# Substitutions in a nanobody against ribonuclease VapC

The nanobody covered a surface of helices and adjoining loops on ribonuclease VapC from Halobacteriales, where hydrophobic side chains lay among arginines, glutamates and other polar residues. All structures and outcomes here were computed, and remain plausible predictions that no experiment has checked.

Target sequence: MIFLNSSVLADYLRGHEYAGKYAREQKPAALHTSSTVMRELFYGALNHASQSQTIETVAESLSWLEVIPFTFEDAAEAAAIREELYSNGTPIQTPDVLLAGSVRRAGGTVVTRDRDFEHVEDLDVERRPQEH

Starting nanobody: QVQLVESGGGLVQAGGSLRLSCAASGFTYPPLVIYWYRQAPGKEREWVAAINSYGDSTEYADSVKGRFTISRDNAKNTVYLQMNSLKPEDTAVYYCYVLGKSEYWGQGTQVTVSA

In silico complex, binder last:
Amino acid sequence: MIFLNSSVLADYLRGHEYAGKYAREQKPAALHTSSTVMRELFYGALNHASQSQTIETVAESLSWLEVIPFTFEDAAEAAAIREELYSNGTPIQTPDVLLAGSVRRAGGTVVTRDRDFEHVEDLDVERRPQEH
Amino acid sequence: QVQLVESGGGLVQAGGSLRLSCAASGFTYPPLVIYWYRQAPGKEREWVAAINSYGDSTEYADSVKGRFTISRDNAKNTVYLQMNSLKPEDTAVYYCYVLGKSEYWGQGTQVTVSA
């Protein structure tokens, strides 16, 4: 299962070519994200002043995604990841820990612009855009 | 019914200009990102430009940067592609595109640039 994080989806919503290309090339397969990522994107939309940007327009623009609820079991996995990161001295931001919990529990892959997910043990990470 | 309708194509001499329009209808809400693509004879469809719903974030293929400008008028639900300094290599059918629950393509508009 492939999960897009907030950095990639925000770039998609801005029209960045690498993100749009990824979504188009992968769209026959179900692409996923977590409801916690959607919360971040909805909040970003509500803070944008132009064009009646709304929760509904973001949801419509991302209607090709499957949004996975953040579950009780994901919360347990995210707590374990947080502890592992502290023990290794490599803390990452809480929203990323929540997504990592959902993705690792599902045995999936996170697609991200950031290196931070690479600190999470037993998590498949795909970085985008690809370096030259 | 979701529809994308391109217009404004035609025949123009090299160095000339054209403005393409893409009228979007049938969406519950305006799509956030609208793309322009083009397909030259015997070639694969290639990306040209993108614009977000705000009109404040645009991106262009390297081959058209500085010559093409994408814009939108959300009151008319229409996206524009202003093409300046046209070259014979710009000859193609131009399509607008939206990714929603499925792919939505317009029927295209022909642009022909003569030497």

Residues were numbered sequentially along each chain, not by an antibody scheme. Each step altered the template, the best design up to that point.

## 1. Gly100→Leu

The Gly100→Leu variant behaved as an improved binder in the prediction. In CDR3, glycine had only grazed target Ser63 and Trp64, whereas leucine rested against target Glu60. The larger side chain probably buried the aliphatic part of that glutamate, which glycine could not reach. This variant became the template.

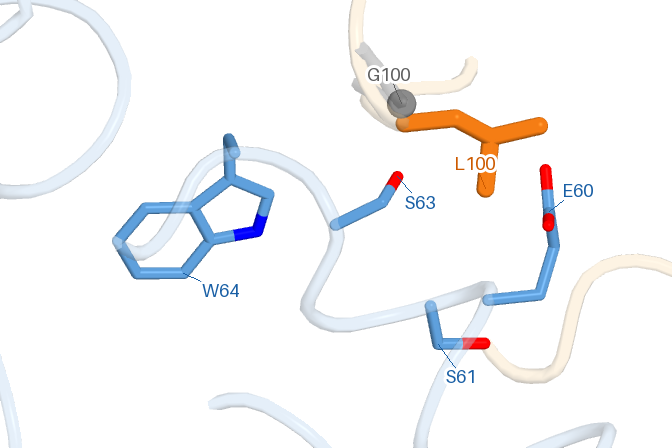
Gly100→Leu, with the old residue in gray, the new one in orange, and target Glu60, Ser61, Ser63 and Trp64 in blue. Dashes in these pictures mark polar contacts in a single prediction; only those that persist from model to model count as bonds in the text.

## 2. Tyr35→His and Gly55→Glu

With Tyr35→His and Gly55→Glu, binding was expected to be much stronger than the template's. In CDR1, position 35 exchanged contact with target Gly20 for Gly15. In CDR2, previously unengaged position 55 formed a salt bridge with target Arg14, and binder Asn52 gained a hydrogen bond to that arginine's backbone. Charge pairing plausibly helped, although neither substitution was tested alone. Both were carried forward.

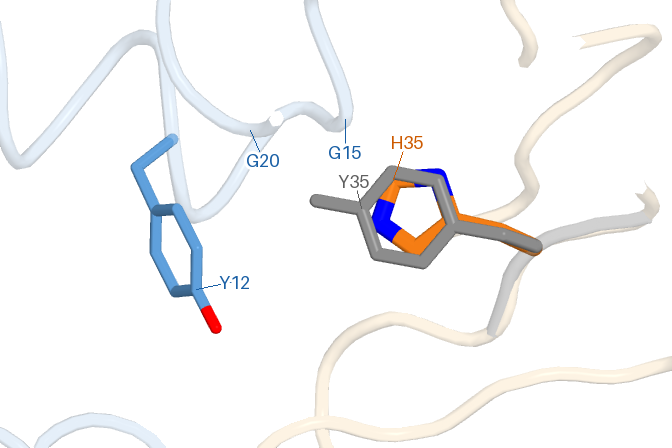
Tyr35→His beside target Tyr12, Gly15 and Gly20.

## 3. Asn52→Gln and Leu100→Arg

Introducing Asn52→Gln and Leu100→Arg sharply decreased predicted affinity. The longer CDR2 amide still touched target Leu13 and Arg14 but lost the hydrogen bond to the Arg14 backbone, and binder Leu99 lost its backbone bond to target Tyr12. A new salt bridge from binder Arg100 to target Glu60 apparently could not compensate. The template was retained.

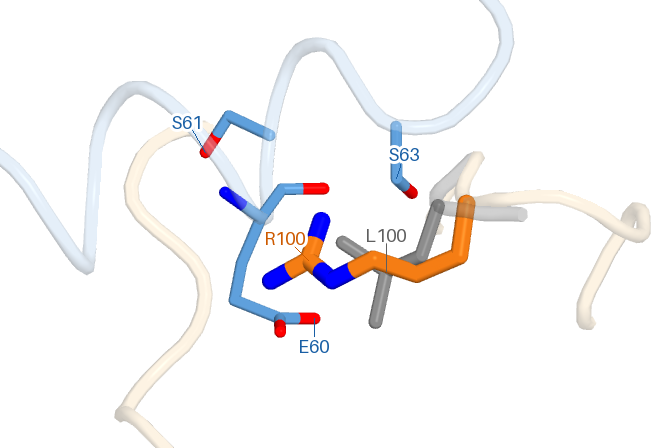
Leu100→Arg beside target Glu60, Ser61 and Ser63.

## 4. Tyr29→Phe and Glu55→Lys

Tyr29→Phe with Glu55→Lys was predicted to weaken binding. Without its hydroxyl, the CDR1 ring no longer lay steadily on target Glu56, Thr57 and Glu60. The lysine replaced the salt bridge to target Arg14 with two neighbouring positive charges. Either change could have been costly, and neither was kept.

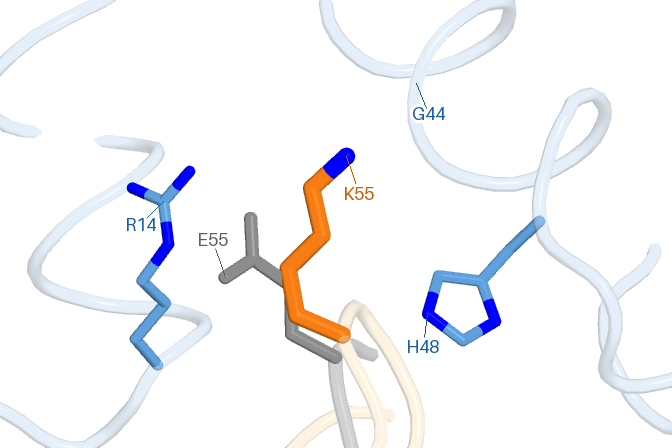
Glu55→Lys beside target Arg14, Gly44 and His48.

## 5. Asp56→Asn and Leu99→Ile

The variant with Asp56→Asn and Leu99→Ile was modelled as a severely compromised binder. In CDR3, leucine had contacted target Ala23 and Trp64 and hydrogen-bonded through its backbone to target Tyr12; isoleucine merely leaned on Tyr12. Binder position 56 stayed peripheral, so a poor fit of the β-branched isoleucine seemed the likelier cause. The template was unchanged.

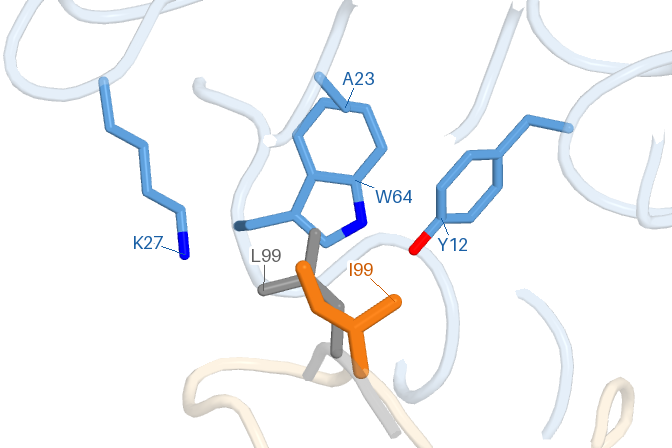
Leu99→Ile among target Tyr12, Ala23, Lys27 and Trp64.

## 6. Glu59→Thr and Leu100→Ser

For Glu59→Thr with Leu100→Ser, expected binding was weaker than the template's. The CDR2 glutamate had covered target Gly15 and His16 and hydrogen-bonded to the histidine, whereas threonine offered only a bond to the Gly15 backbone. Serine gave up leucine's packing against target Glu60. Both shorter side chains probably buried less surface, and the pair was discarded.

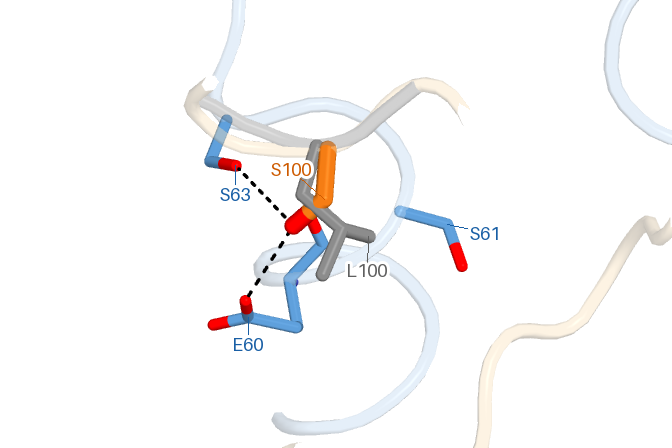
Leu100→Ser near target Glu60, Ser61 and Ser63.

## 7. Ala50→His and Leu100→Asn

Introducing Ala50→His and Leu100→Asn greatly lowered computed affinity. In the template, binder Ala50 in CDR2 sat against target Gly15, and binder Leu100 against target Glu60. The variant could not be placed reliably, so its contacts offered no explanation, and crowding by the bulkier histidine remained a conjecture. Neither substitution was adopted.

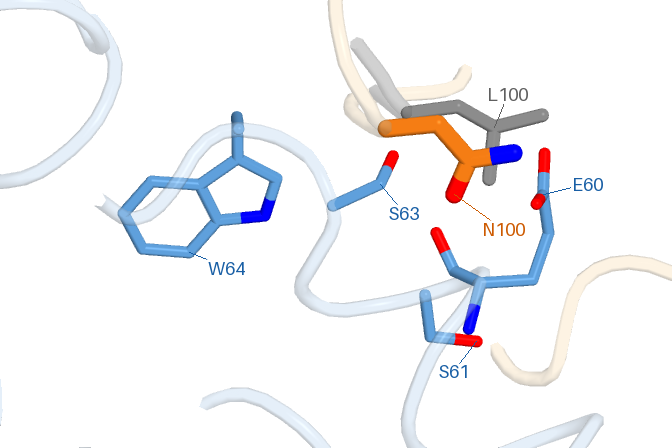
Leu100→Asn with target Glu60, Ser61, Ser63 and Trp64.

## 8. Tyr97→Asp and Ser102→Lys

The prediction for Tyr97→Asp with Ser102→Lys, both in CDR3, was stronger binding. Tyrosine had rested on target Arg24, whereas aspartate formed a salt bridge with it. Binder Leu99 and Glu103 also packed against this arginine, while framework Tyr37 lost contact with it. Position 102 made no lasting contact before or after, suggesting, without proving, that the aspartate mattered more. Both substitutions entered the template.

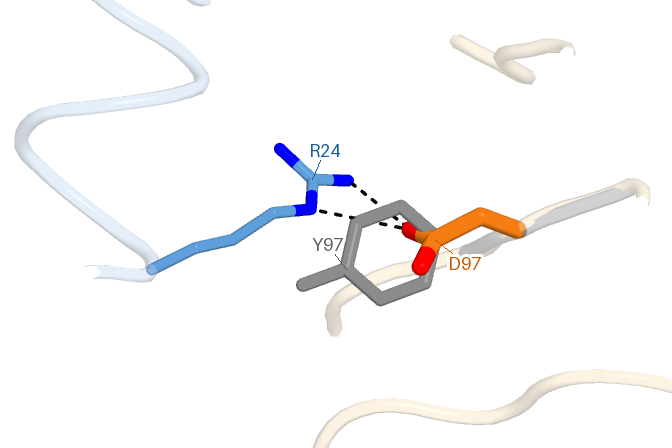
Tyr97→Asp beside target Arg24.

## 9. Leu32→Ile

The Leu32→Ile variant was modelled as a binder roughly equivalent to the template. This CDR1 position kept its contacts with target Thr57, Val58 and Ser61, adding one with Leu13 and a backbone hydrogen bond to Ser61. The additions brought no clear benefit, and the site appeared to accept either isomer. Leucine was retained.

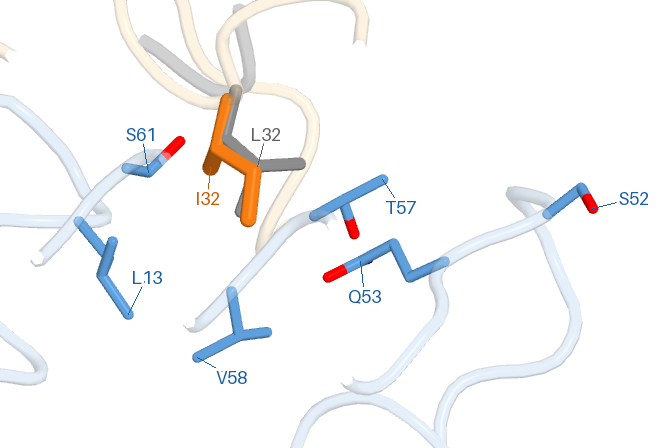
Leu32→Ile among target Leu13, Thr57, Val58 and Ser61.

## 10. Asp56→Asn and Glu59→Leu

With Asp56→Asn and Glu59→Leu, binding was expected to be on par with the template's. Leucine lost the hydrogen bond to target His16 but still covered Gly15 and His16, suggesting that packing mattered more here than charge. Binder position 56 remained marginal, and binder Glu55 gained contact with target His48. The template stood.

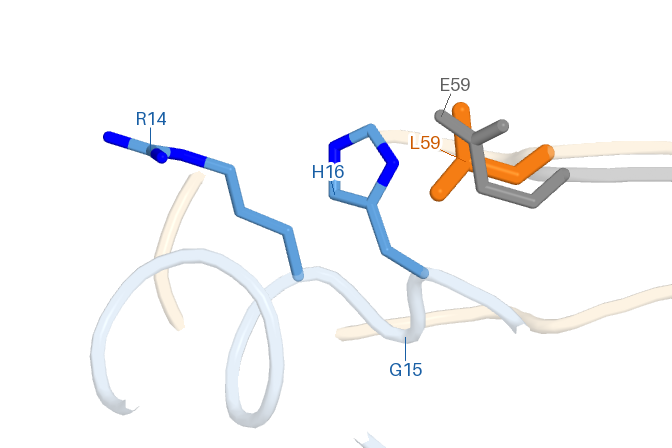
Glu59→Leu beside target Arg14, Gly15 and His16.

## 11. Val33→Ser

Introducing Val33→Ser markedly decreased predicted affinity. The CDR1 valine had only brushed target Tyr12, Leu13 and Gly15, yet the serine variant had no dependable bound position. Such light contacts did not explain the loss; valine may have supported the surrounding loops in a way that a small polar residue could not. Valine was kept.

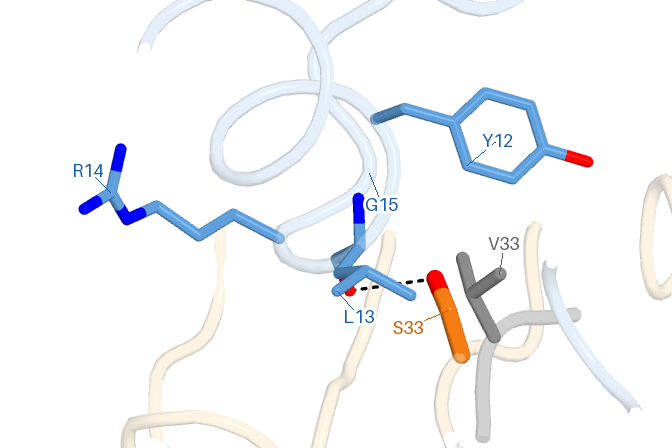
Val33→Ser with target Tyr12, Leu13, Arg14 and Gly15.

## 12. Tyr29→Pro and Val98→Leu

Tyr29→Pro with Val98→Leu was predicted to weaken binding greatly. Proline touched target Glu56 and Thr57 but, unlike tyrosine, missed Glu60. Binder position 98 hardly met the target in either form, yet neighbouring Leu99 lost target Ala23 and Trp64, and binder Leu100 lost target Glu60. CDR3 had probably shifted, through either substitution or both, and the pair was dropped.

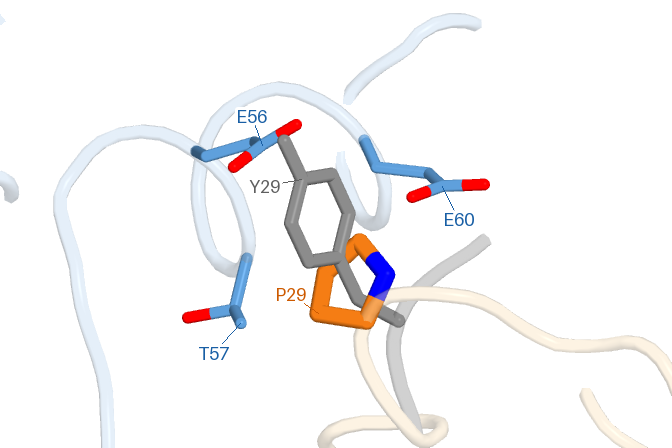
Tyr29→Pro beside target Glu56, Thr57 and Glu60.

## 13. Tyr54→Leu and Asp56→Thr

The variant with Tyr54→Leu and Asp56→Thr behaved as a compromised binder in the prediction. The CDR2 tyrosine had lain against target Ala10 and Leu13, with backbone hydrogen bonds to target His48 and Gln53; leucine only contacted His48. Threonine made no steady contact, and binder Glu55 stopped packing against target Arg14. The loop seemed less well seated, and the template was retained.

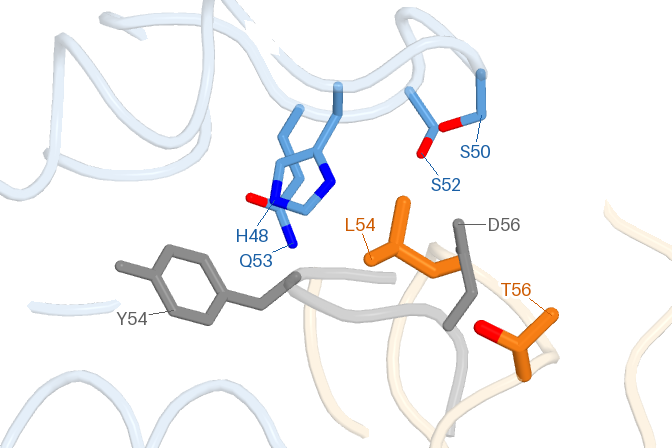
Tyr54→Leu and Asp56→Thr near target His48, Ser50, Ser52 and Gln53, with the old binder overlaid on the new pose.

## 14. Val33→Ser and Ser57→Asn

For Val33→Ser with Ser57→Asn, expected binding was far weaker than the template's. Binder Ser57 in CDR2 had only skimmed target Arg14, and the variant gave no trustworthy complex to inspect. Because Val33→Ser alone had done the same, the asparagine evidently provided no rescue, and its own effect stayed unknown. Neither was carried forward.

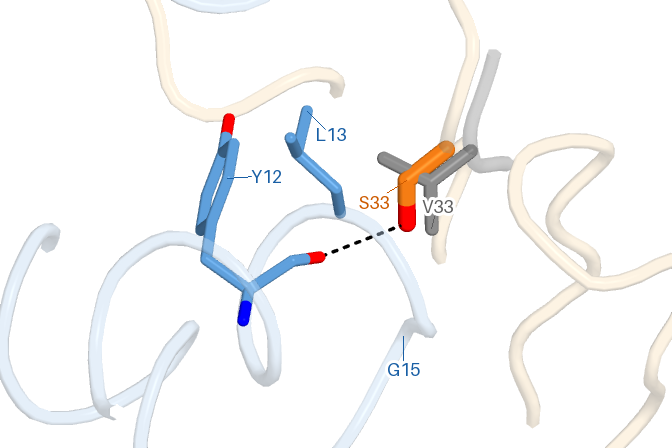
Val33→Ser with target Tyr12, Leu13 and Gly15.

## 15. Leu32→Phe and Glu103→Asp

Introducing Leu32→Phe and Glu103→Asp strongly reduced computed affinity. Phenylalanine reached target Leu13, Ala49 and Gln51 but left Ser61. The shorter CDR3 acid kept its salt bridge with target Arg24 but no longer packed against it. Binder Glu59 lost its hydrogen bond to target His16, and binder Leu100 lost target Glu60, suggesting that the nanobody had shifted, perhaps to accommodate the ring. Both substitutions were discarded.

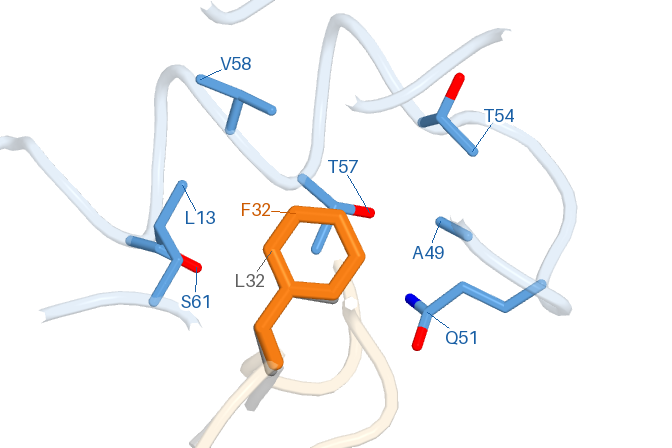
Leu32→Phe among target Leu13, Ala49, Gln51, Thr57, Val58 and Ser61.

## Final design and target preferences

The best design was the template from step 8, carrying Tyr35→His, Gly55→Glu, Tyr97→Asp, Gly100→Leu and Ser102→Lys. It was predicted to bind far better than the starting nanobody, and its interface was modelled with confidence.

Final sequence: QVQLVESGGGLVQAGGSLRLSCAASGFTYPPLVIHWYRQAPGKEREWVAAINSYEDSTEYADSVKGRFTISRDNAKNTVYLQMNSLKPEDTAVYYCDVLLKKEYWGQGTQVTVSA

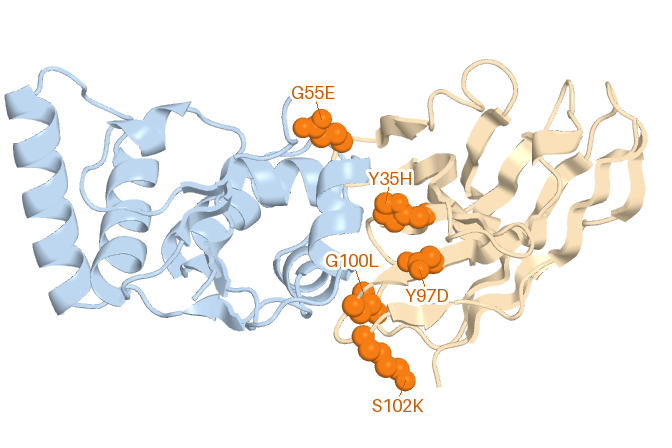
The final complex, with the target in pale blue, the binder in pale orange, and side chains that differ from the start as orange spheres.

The predictions favored acidic binder side chains facing the target's arginines: Glu55 at Arg14, and Asp97 and Glu103 at Arg24. They also favored leucine at binder position 99, against target Tyr12, Ala23 and Trp64, and at 100, against target Glu60. In CDR1, the preferred designs placed Tyr29 and either leucine or isoleucine at 32 along the target helix bearing Thr57, kept Val33, and set His35 against target Gly15. In CDR2, they kept a small Ala50, a hydrogen-bonding Asn52 and an aromatic Tyr54, while position 59 accepted glutamate or leucine.

The clearest substitution to avoid was serine at binder position 33. On the less certain evidence of paired substitutions, the predictions also disfavored a positive charge at 55, bulkier residues at 32, 50, 52 or 98, β-branching at 99, polar residues at 100, and loss of the tyrosine at 29 or 54.